# A Minibinder Against an Enterococcal HxlR-Type Domain

A tyrosine stood out from one helix of our target, an HTH hxlR-type domain-containing protein from Enterococcus. Its ring lay at one side of the binding site, which continued across a second helix to a pair of strands. Facing it was a minibinder of 90 residues.

The target had this sequence: MSFSEEKVKVLNSASYAISLIDGKWKIRIICLLSDGKALRYSELKKKLPDISDRSLSKVLKEMCVDQLLERKQFEYVPPIVQYRISRAGKKILPILYQLGQWTDELEDYDWKQRAADSSIDY

The binder started from this one: GLTKKEMKNKLAAKYIALKKAQIEYEFSGIDDPELKKALADARKKVFDFAVYIMELPEPEDAEMSDEDNKKYEELAAETKKALKALKAAQ

Folding the sequences together gives this model.
């Protein structure tokens, strides 16, 4: 595989990875579940007061099918359903941290260098 | 037949493969609306069935009904056909 072909493959994989966590809610839910503690639907809803029930239900289903979260139902009366970050889901946490670090570095970009280099088009 | 856990895991794998196939299609430059639709239809059907299985009250080691196994086999064949068509188009 040539250098060019390998680079395209890596970018396709990154696009897929981003698609797993894109949107307004998925990274926030990962953060809420990052310590590995299981939370009920109502607990997640309280921590995300701006989400609708339809959106929260949809996002949780998507994250479970993508194997980022695990859903467990306990046979109480009434039944209790909890969500927990999966082992696979936990592996994204250091990656998210590095993304945050990368954007912090962008904010530190030297504006003086940008002003001196008239060839850069922003 | 498959257990609930086995069927959930196999459906998740198919859904992942179909999401990756969508990205491959978008980056490939292929202009084949029938293929695009087949990939999207398979993905939606697999997702909907995976949610159905996940939400069943049965324990993880419960064997799935004949009807559920038949539906799974139908979706597996549809997924295989769509992914094979994408590979052939590249």
């Amino acid at each position: 595989m040539s250098f060019s072909e390998e680079k395209v493959k890596v970018l396709n994989s990154a696009s897929y990875a981003i698609s797993l966590i894109d949107g307004k809610w998925k990274i926030r839910i990962i953060c809420l579940l990052s310590d590995g503690k299981a939370l009920r639907y109502s607990e997640l809803k309280k921590k995300l007061p701006d989400i609708s029930d339809r959106s929260l239900s949809k996002v949780l289903k998507e994250m479970c099918v993508d194997q980022l979260l695990e859903r467990k139902q306990f046979e109480y009366v009434p039944p209790i359903v909890q969500y927990r970050i999966s082992r696979a889901g936990k592996k994204i946490l250091p990656i998210l941290y590095q993304l945050g670090q990368w954007t912090d570095e962008l904010e530190d970009y030297d504006w003086k260098q940008r002003a001196a280099d008239s060839s850069i088009d922003y | 037949g498959l257990t609930k856990k086995e069927m959930k895991n196999k459906l998740a794998a198919k859904y992942i493969a179909l999401k990756k196939a969508q990205i491959e299609y978008e980056f490939s430059g292929i202009d084949d609306p029938e293929l695009k639709k087949a990939l999207a239809d398979a993905r939606k059907k697999v997702f909907d069935f995976a949610v159905y299985i996940m939400e069943l009250p049965e324990p993880e080691d419960a064997e799935m009904s004949d009807e559920d196994n038949k539906k799974y086999e139908e979706l597996a064949a549809e997924t295989k056909k769509a992914l094979k068509a994408l590979k052939a188009a590249q």

Nothing here was measured in a laboratory; the structures and the effects on binding were all computational predictions.

In the starting model, the binder's first helix surrounded that tyrosine, target Tyr16, with Ile16, Lys19, Lys20 and Ile23. Its second helix laid Phe47, Ala50, Val51 and Met54 along the target's surface from Lys61 to Arg71. A script chose the mutations, and each step was compared with the parent sequence, the best design up to that point.

## Beside the target's tyrosine

The first step combined Ile16→Val with Lys19→Glu in the binder, and predicted affinity decreased. Both original side chains had rested against target Tyr16, and Lys19 had also formed a salt bridge with target Asp66. The variant could not be placed reliably, so we had no new contacts to inspect. Valine offered less hydrocarbon to the ring, and glutamate would have faced Asp66 with a like charge; either could have contributed. The parent sequence stayed.

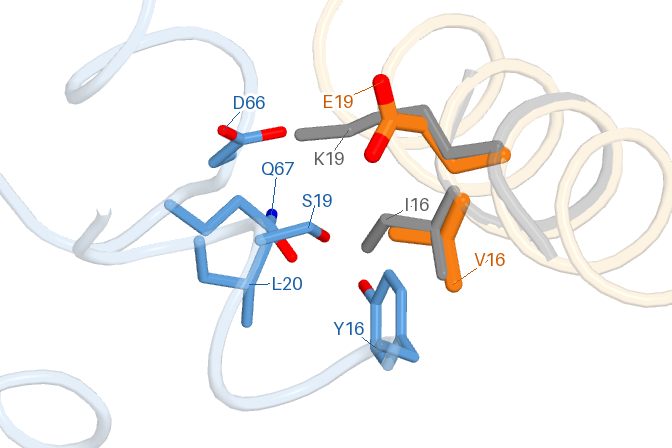
Binder Ile16→Val and Lys19→Glu near target Tyr16 and Asp66, with the variant overlaid on the earlier pose, old side chains in gray, new ones in orange and target residues in blue. Here and below, any dashes link polar atoms that lie close in one sampled model; only those that persist from model to model count as bonds in the text.

## The rim and the Val65 backbone

Next came Asn9→Asp and Pro57→Tyr, for a large predicted gain. Position 9, in the first helix, only grazed target Gln67 before and after. In the loop beyond the second helix, Pro57 had just reached target Gln73 and Glu75, whereas the tyrosine settled against Gln73 and Pro79. Binder Phe27 also picked up contact with target Ser15. The broader ring may have covered more surface, but the gain could not be divided between the mutations. Both entered the parent sequence.

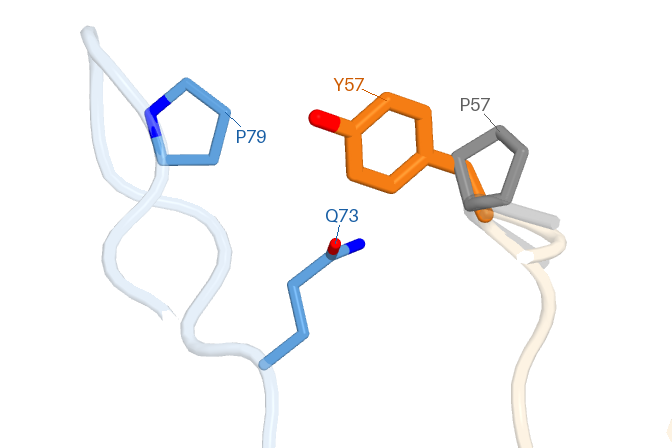
Binder Pro57→Tyr beside target Gln73 and Pro79.

Ala12→Ser with Glu24→Ala, both in the first helix, was expected to help. Serine kept the alanine's contact with target Gln67 and added a hydrogen bond to the backbone of target Val65. A hydroxyl can supply such a bond while taking little extra room, which made it a plausible source of the gain. Meanwhile, position 24 gave up a faint contact with target Asn12. The pair was carried forward together.

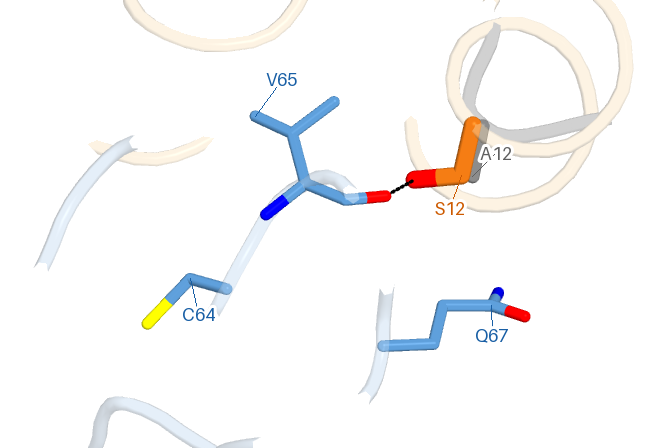
Binder Ala12→Ser with target Cys64, Val65 and Gln67.

## Along the two binder helices

Val51→Phe and Glu55→Met brought a large predicted loss. In the second helix, Val51 had leaned on target Lys61. Glu55, salt-bridged to that lysine in the starting model, by now only brushed it and Arg71. No dependable arrangement emerged for the variant. Perhaps the phenyl ring was too bulky, or perhaps removing an acid near basic target residues was costly. We kept neither mutation.

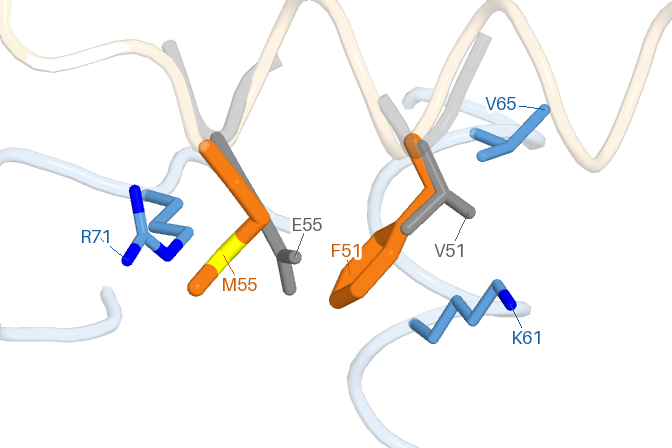
Binder Val51→Phe and Glu55→Met near target Lys61, Val65 and Arg71.

With Asp9→Leu and Lys20→Ile, predicted affinity fell sharply, and the parent sequence was retained. Leu9 still skimmed target Gln67, and Ile20 lay against target Tyr16 as the lysine had. The contacts therefore did not explain the result. Both mutations traded a charge for a hydrophobic side chain without finding a new partner.

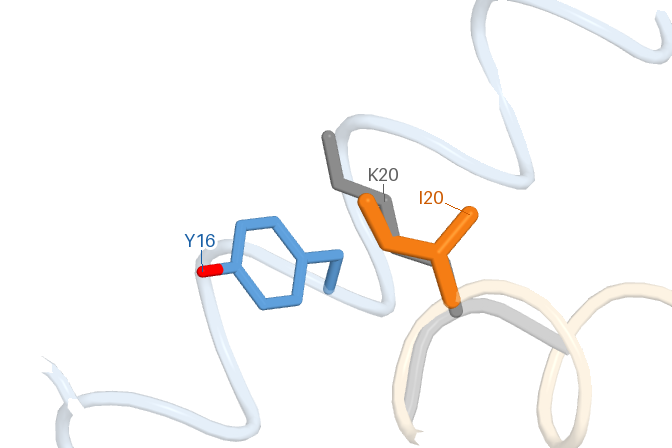
Binder Lys20→Ile next to target Tyr16.

The step pairing Lys20→Leu with Phe47→Val was expected to hurt badly. Lys20 had flanked target Tyr16, while Phe47 had spread across target Lys61, Glu62 and Val65. The variant's position on the target was uncertain. An aromatic ring can cover both a valine and the hydrocarbon stems of charged neighbors, and a small replacement probably could not, although the change at position 20 may also have mattered. Both were dropped.

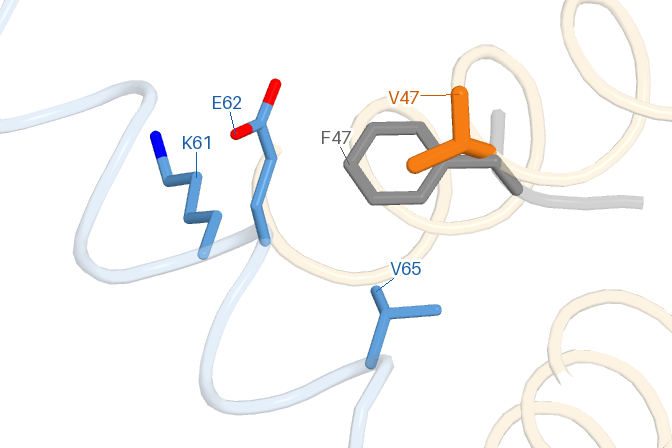
Binder Phe47→Val facing target Lys61, Glu62 and Val65.

Lys19→Glu returned alongside Tyr57→Pro, and the predicted loss was large. Gone were the lysine that met target Tyr16 and Asp66 and the tyrosine that lay on target Gln73, and the modelling produced no trustworthy complex. This second loss with Glu19 fitted the idea that Asp66 preferred a positive partner, though again the mutation had company. The parent sequence did not change.

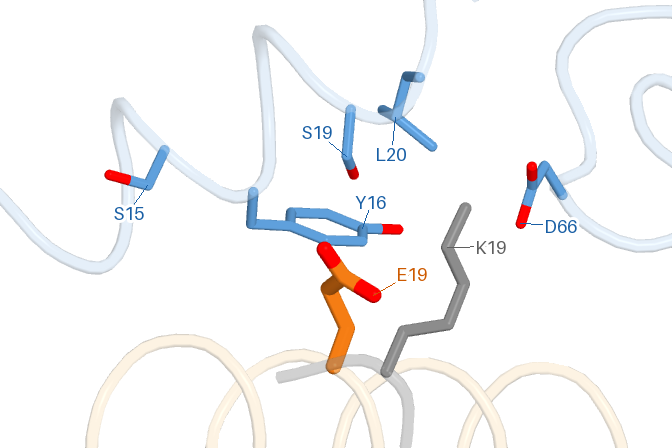
Binder Lys19→Glu near target Tyr16 and Asp66, with the variant superimposed on the earlier pose.

Predicted affinity decreased with Ile16→Val and Phe47→Met, so these were set aside too. Val16 still reached target Tyr16, and Met47 still spanned target Lys61, Glu62 and Val65. Elsewhere, binder Tyr15 gained contact with target Asp66, while binder Lys19 came close to the like charge of target Lys26. That repulsion, or thinner coverage by the smaller side chains, might account for the loss. Touching the same residues did not guarantee an equally good fit.

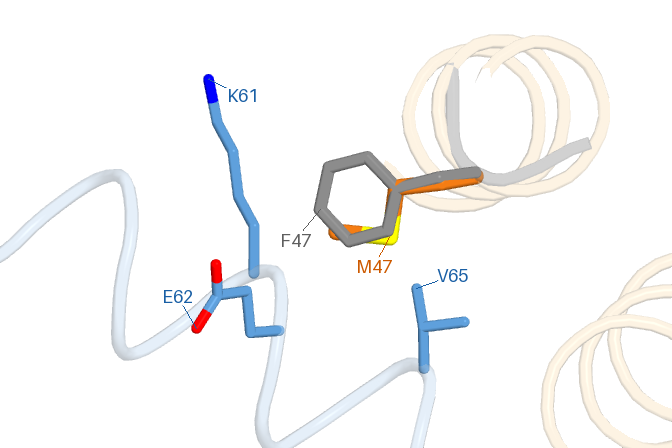
Binder Phe47→Met against target Lys61, Glu62 and Val65.

## From the strand edge to the Asn12 patch

Met54→Ser with Glu55→Lys gave a steep drop in predicted affinity. Near the end of the second helix, Met54 had nestled against target Cys64 and Arg71 and made a backbone hydrogen bond to the arginine. The variant had no well-defined binding position. Serine could in principle keep a backbone bond, but it lacked methionine's nonpolar reach, and Lys55 would have brought positive charge toward target Lys61 and Arg71. Neither was adopted.

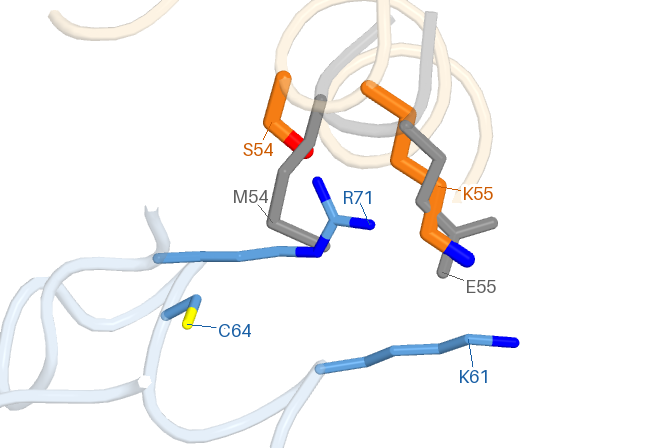
Binder Met54→Ser and Glu55→Lys near target Lys61, Cys64 and Arg71.

For Phe27→Tyr with Phe47→His, we saw a large predicted loss and kept the parent sequence. Phe27, in the first helix, had been making only light contact with target Asn12 and Ser15, while Phe47 sat firmly over target Lys61, Glu62 and Val65. The new contacts could not be read with any confidence. Histidine preserved a ring, but a smaller, more polar one, which may have suited Val65 poorly. The added hydroxyl at position 27 could not be judged separately.

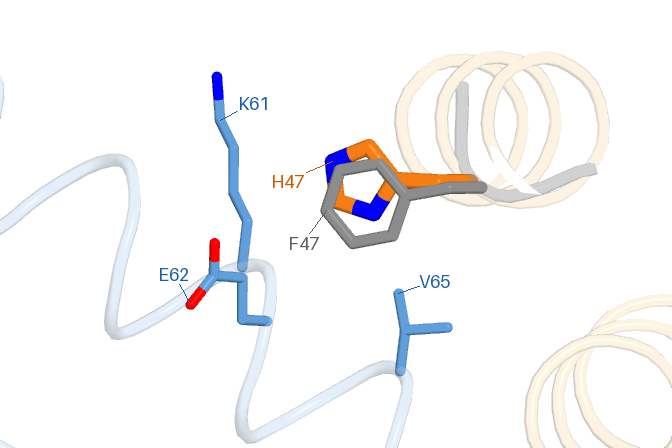
Binder Phe47→His near target Lys61, Glu62 and Val65, with the variant overlaid on the earlier pose.

Lys20→Leu and Glu55→Lys, each seen before with another partner, were together expected to hurt severely. They replaced the lysine beside target Tyr16 and reversed the charge near target Lys61 and Arg71, and no reliable complex resulted. Lysine can lay its stem on a ring while keeping its charged tip in water, which might explain why hydrophobic replacements had fared poorly. Repulsion at position 55 was just as plausible. Both mutations were discarded.

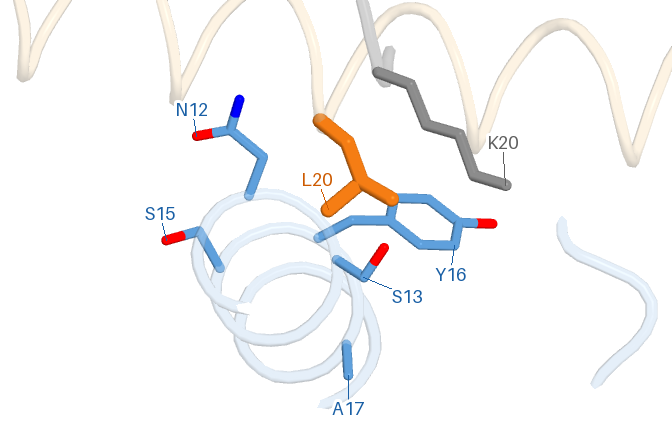
Binder Lys20→Leu near target Ser15 and Tyr16, with the variant placed on the earlier pose.

Then came Phe27→Asn with Tyr57→Pro, and predicted affinity increased. Where the phenylalanine had only skirted target Asn12 and Ser15, asparagine fitted against target Leu11 and hydrogen-bonded to Asn12. A compact amide appeared to suit this partly polar patch. The restored Pro57 kept only a glancing contact with target Gln73, so the tyrosine was dispensable in this setting, a reason for caution about crediting it with the earlier gain. This variant became the parent sequence.

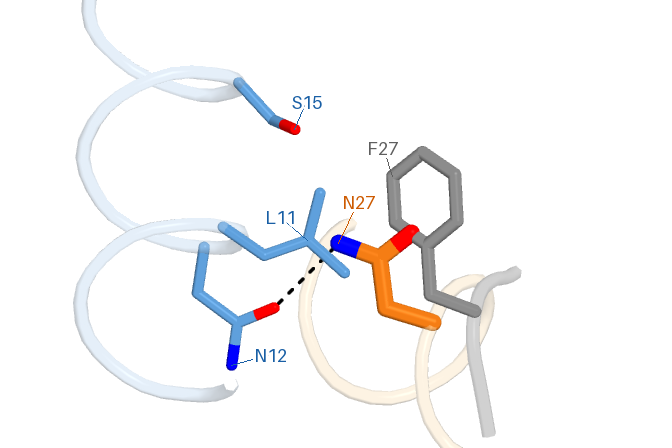
Binder Phe27→Asn with target Leu11, Asn12 and Ser15.

## Across the Val65 and Asn12 sites

Ser12→Ala and Asn27→Leu produced a large predicted loss. Ala12 stayed against target Gln67 but could not make the hydrogen bond to the Val65 backbone. Leu27 touched target Asn12, but without the hydrogen bond or the contact with Leu11. Leucine is close to asparagine in size, so the result suggested that polar groups mattered at one or both positions. Ser12 and Asn27 remained in the parent sequence.

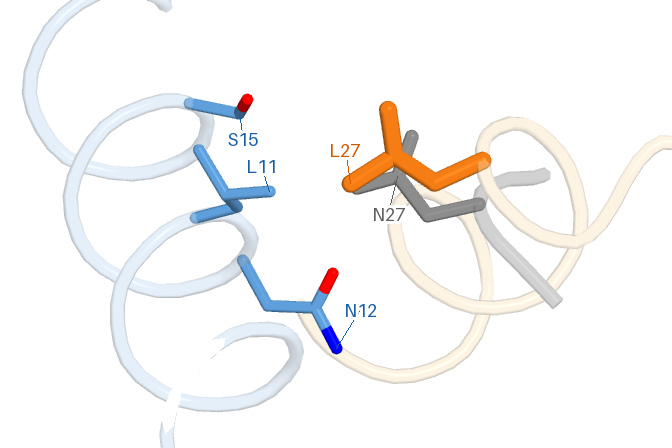
Binder Asn27→Leu beside target Leu11, Asn12 and Ser15.

Predicted affinity decreased markedly for Ala24→Asp with Phe47→Asn, and neither was kept. Ala24 had been at the fringe of target Asn12, while Phe47 covered target Lys61, Glu62 and Val65. The variant's placement was unresolved. An amide probably made a poor substitute for a broad nonpolar face, although the new acid at position 24 could have shared the blame.

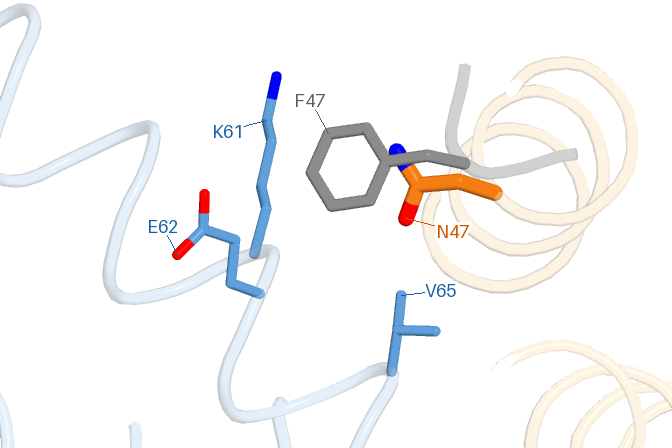
Binder Phe47→Asn facing target Lys61, Glu62 and Val65.

A large predicted loss followed Ala50→Ser and Met54→Lys. Ala50 had sat against target Val65, and Met54 against target Cys64 and Arg71. With no credible model of the new complex, we could only infer that a hydroxyl beside valine, or a positive charge beside arginine, was unwelcome. The parent sequence stood.

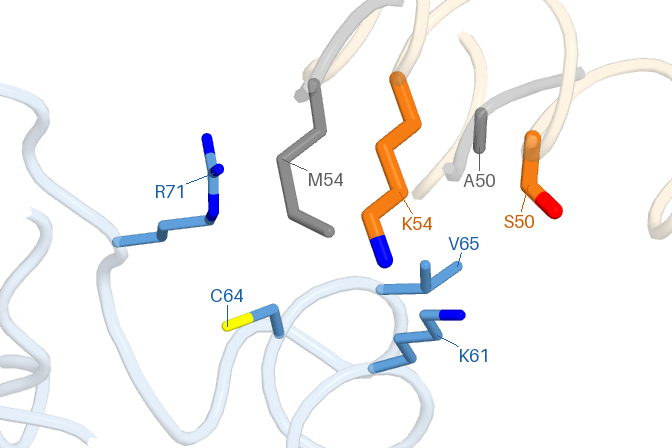
Binder Ala50→Ser and Met54→Lys near target Cys64, Val65 and Arg71, with the variant superimposed on the earlier pose.

Ile16→Leu together with Asn27→Arg was expected to hurt substantially. Ile16 had by now been touching target Tyr16, Asp66 and Gln67; leucine lost Gln67, and binder Lys19 slipped away from Tyr16. Arg27 touched target Asn12 and hydrogen-bonded to Ser15, but gave up Leu11 and the bond to Asn12. Different branching and a longer reach may each have disturbed the fit. Neither mutation was carried forward.

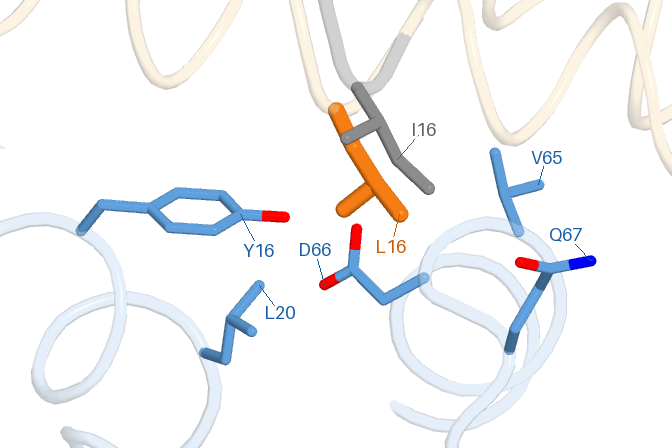
Binder Ile16→Leu among target Tyr16, Asp66 and Gln67.

## The whole interface

The best design was the one from the twelfth step. It differed from the start by Asn9→Asp, Ala12→Ser, Glu24→Ala and Phe27→Asn, with a large predicted gain overall and a confidently modelled interface.

Its sequence was: GLTKKEMKDKLSAKYIALKKAQIAYENSGIDDPELKKALADARKKVFDFAVYIMELPEPEDAEMSDEDNKKYEELAAETKKALKALKAAQ

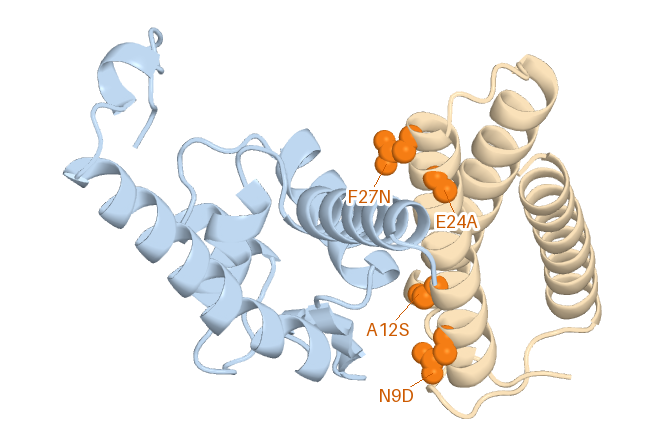
The final complex, with the target in pale blue, the binder in pale orange and the side chains that differ from the start as orange spheres.

So what did this target want? Every step changed two residues, so the preferences at single positions remained inferences. Around target Tyr16, the predictions favored the binder's branched Ile16 and long Lys19 and Lys20, with Lys19 also pairing with target Asp66. Over target Val65 and its neighbors, they favored a broad aromatic Phe47, small nonpolar Ala50 and Val51, and a flexible, uncharged Met54 reaching Cys64 and Arg71. Binder Tyr15 and Ile23 contributed contacts but were never varied.

At the edges, the predictions favored compact hydrogen-bonding side chains: Ser12 for the backbone of target Val65, and Asn27 for target Asn12. They argued against an acid at binder position 19, hydrophobic replacements at 9 or 20, smaller or more polar residues at 47, extra bulk at 51, polar ones at 50 or 54, and giving up the acid at 55 beside the target's Lys61 and Arg71.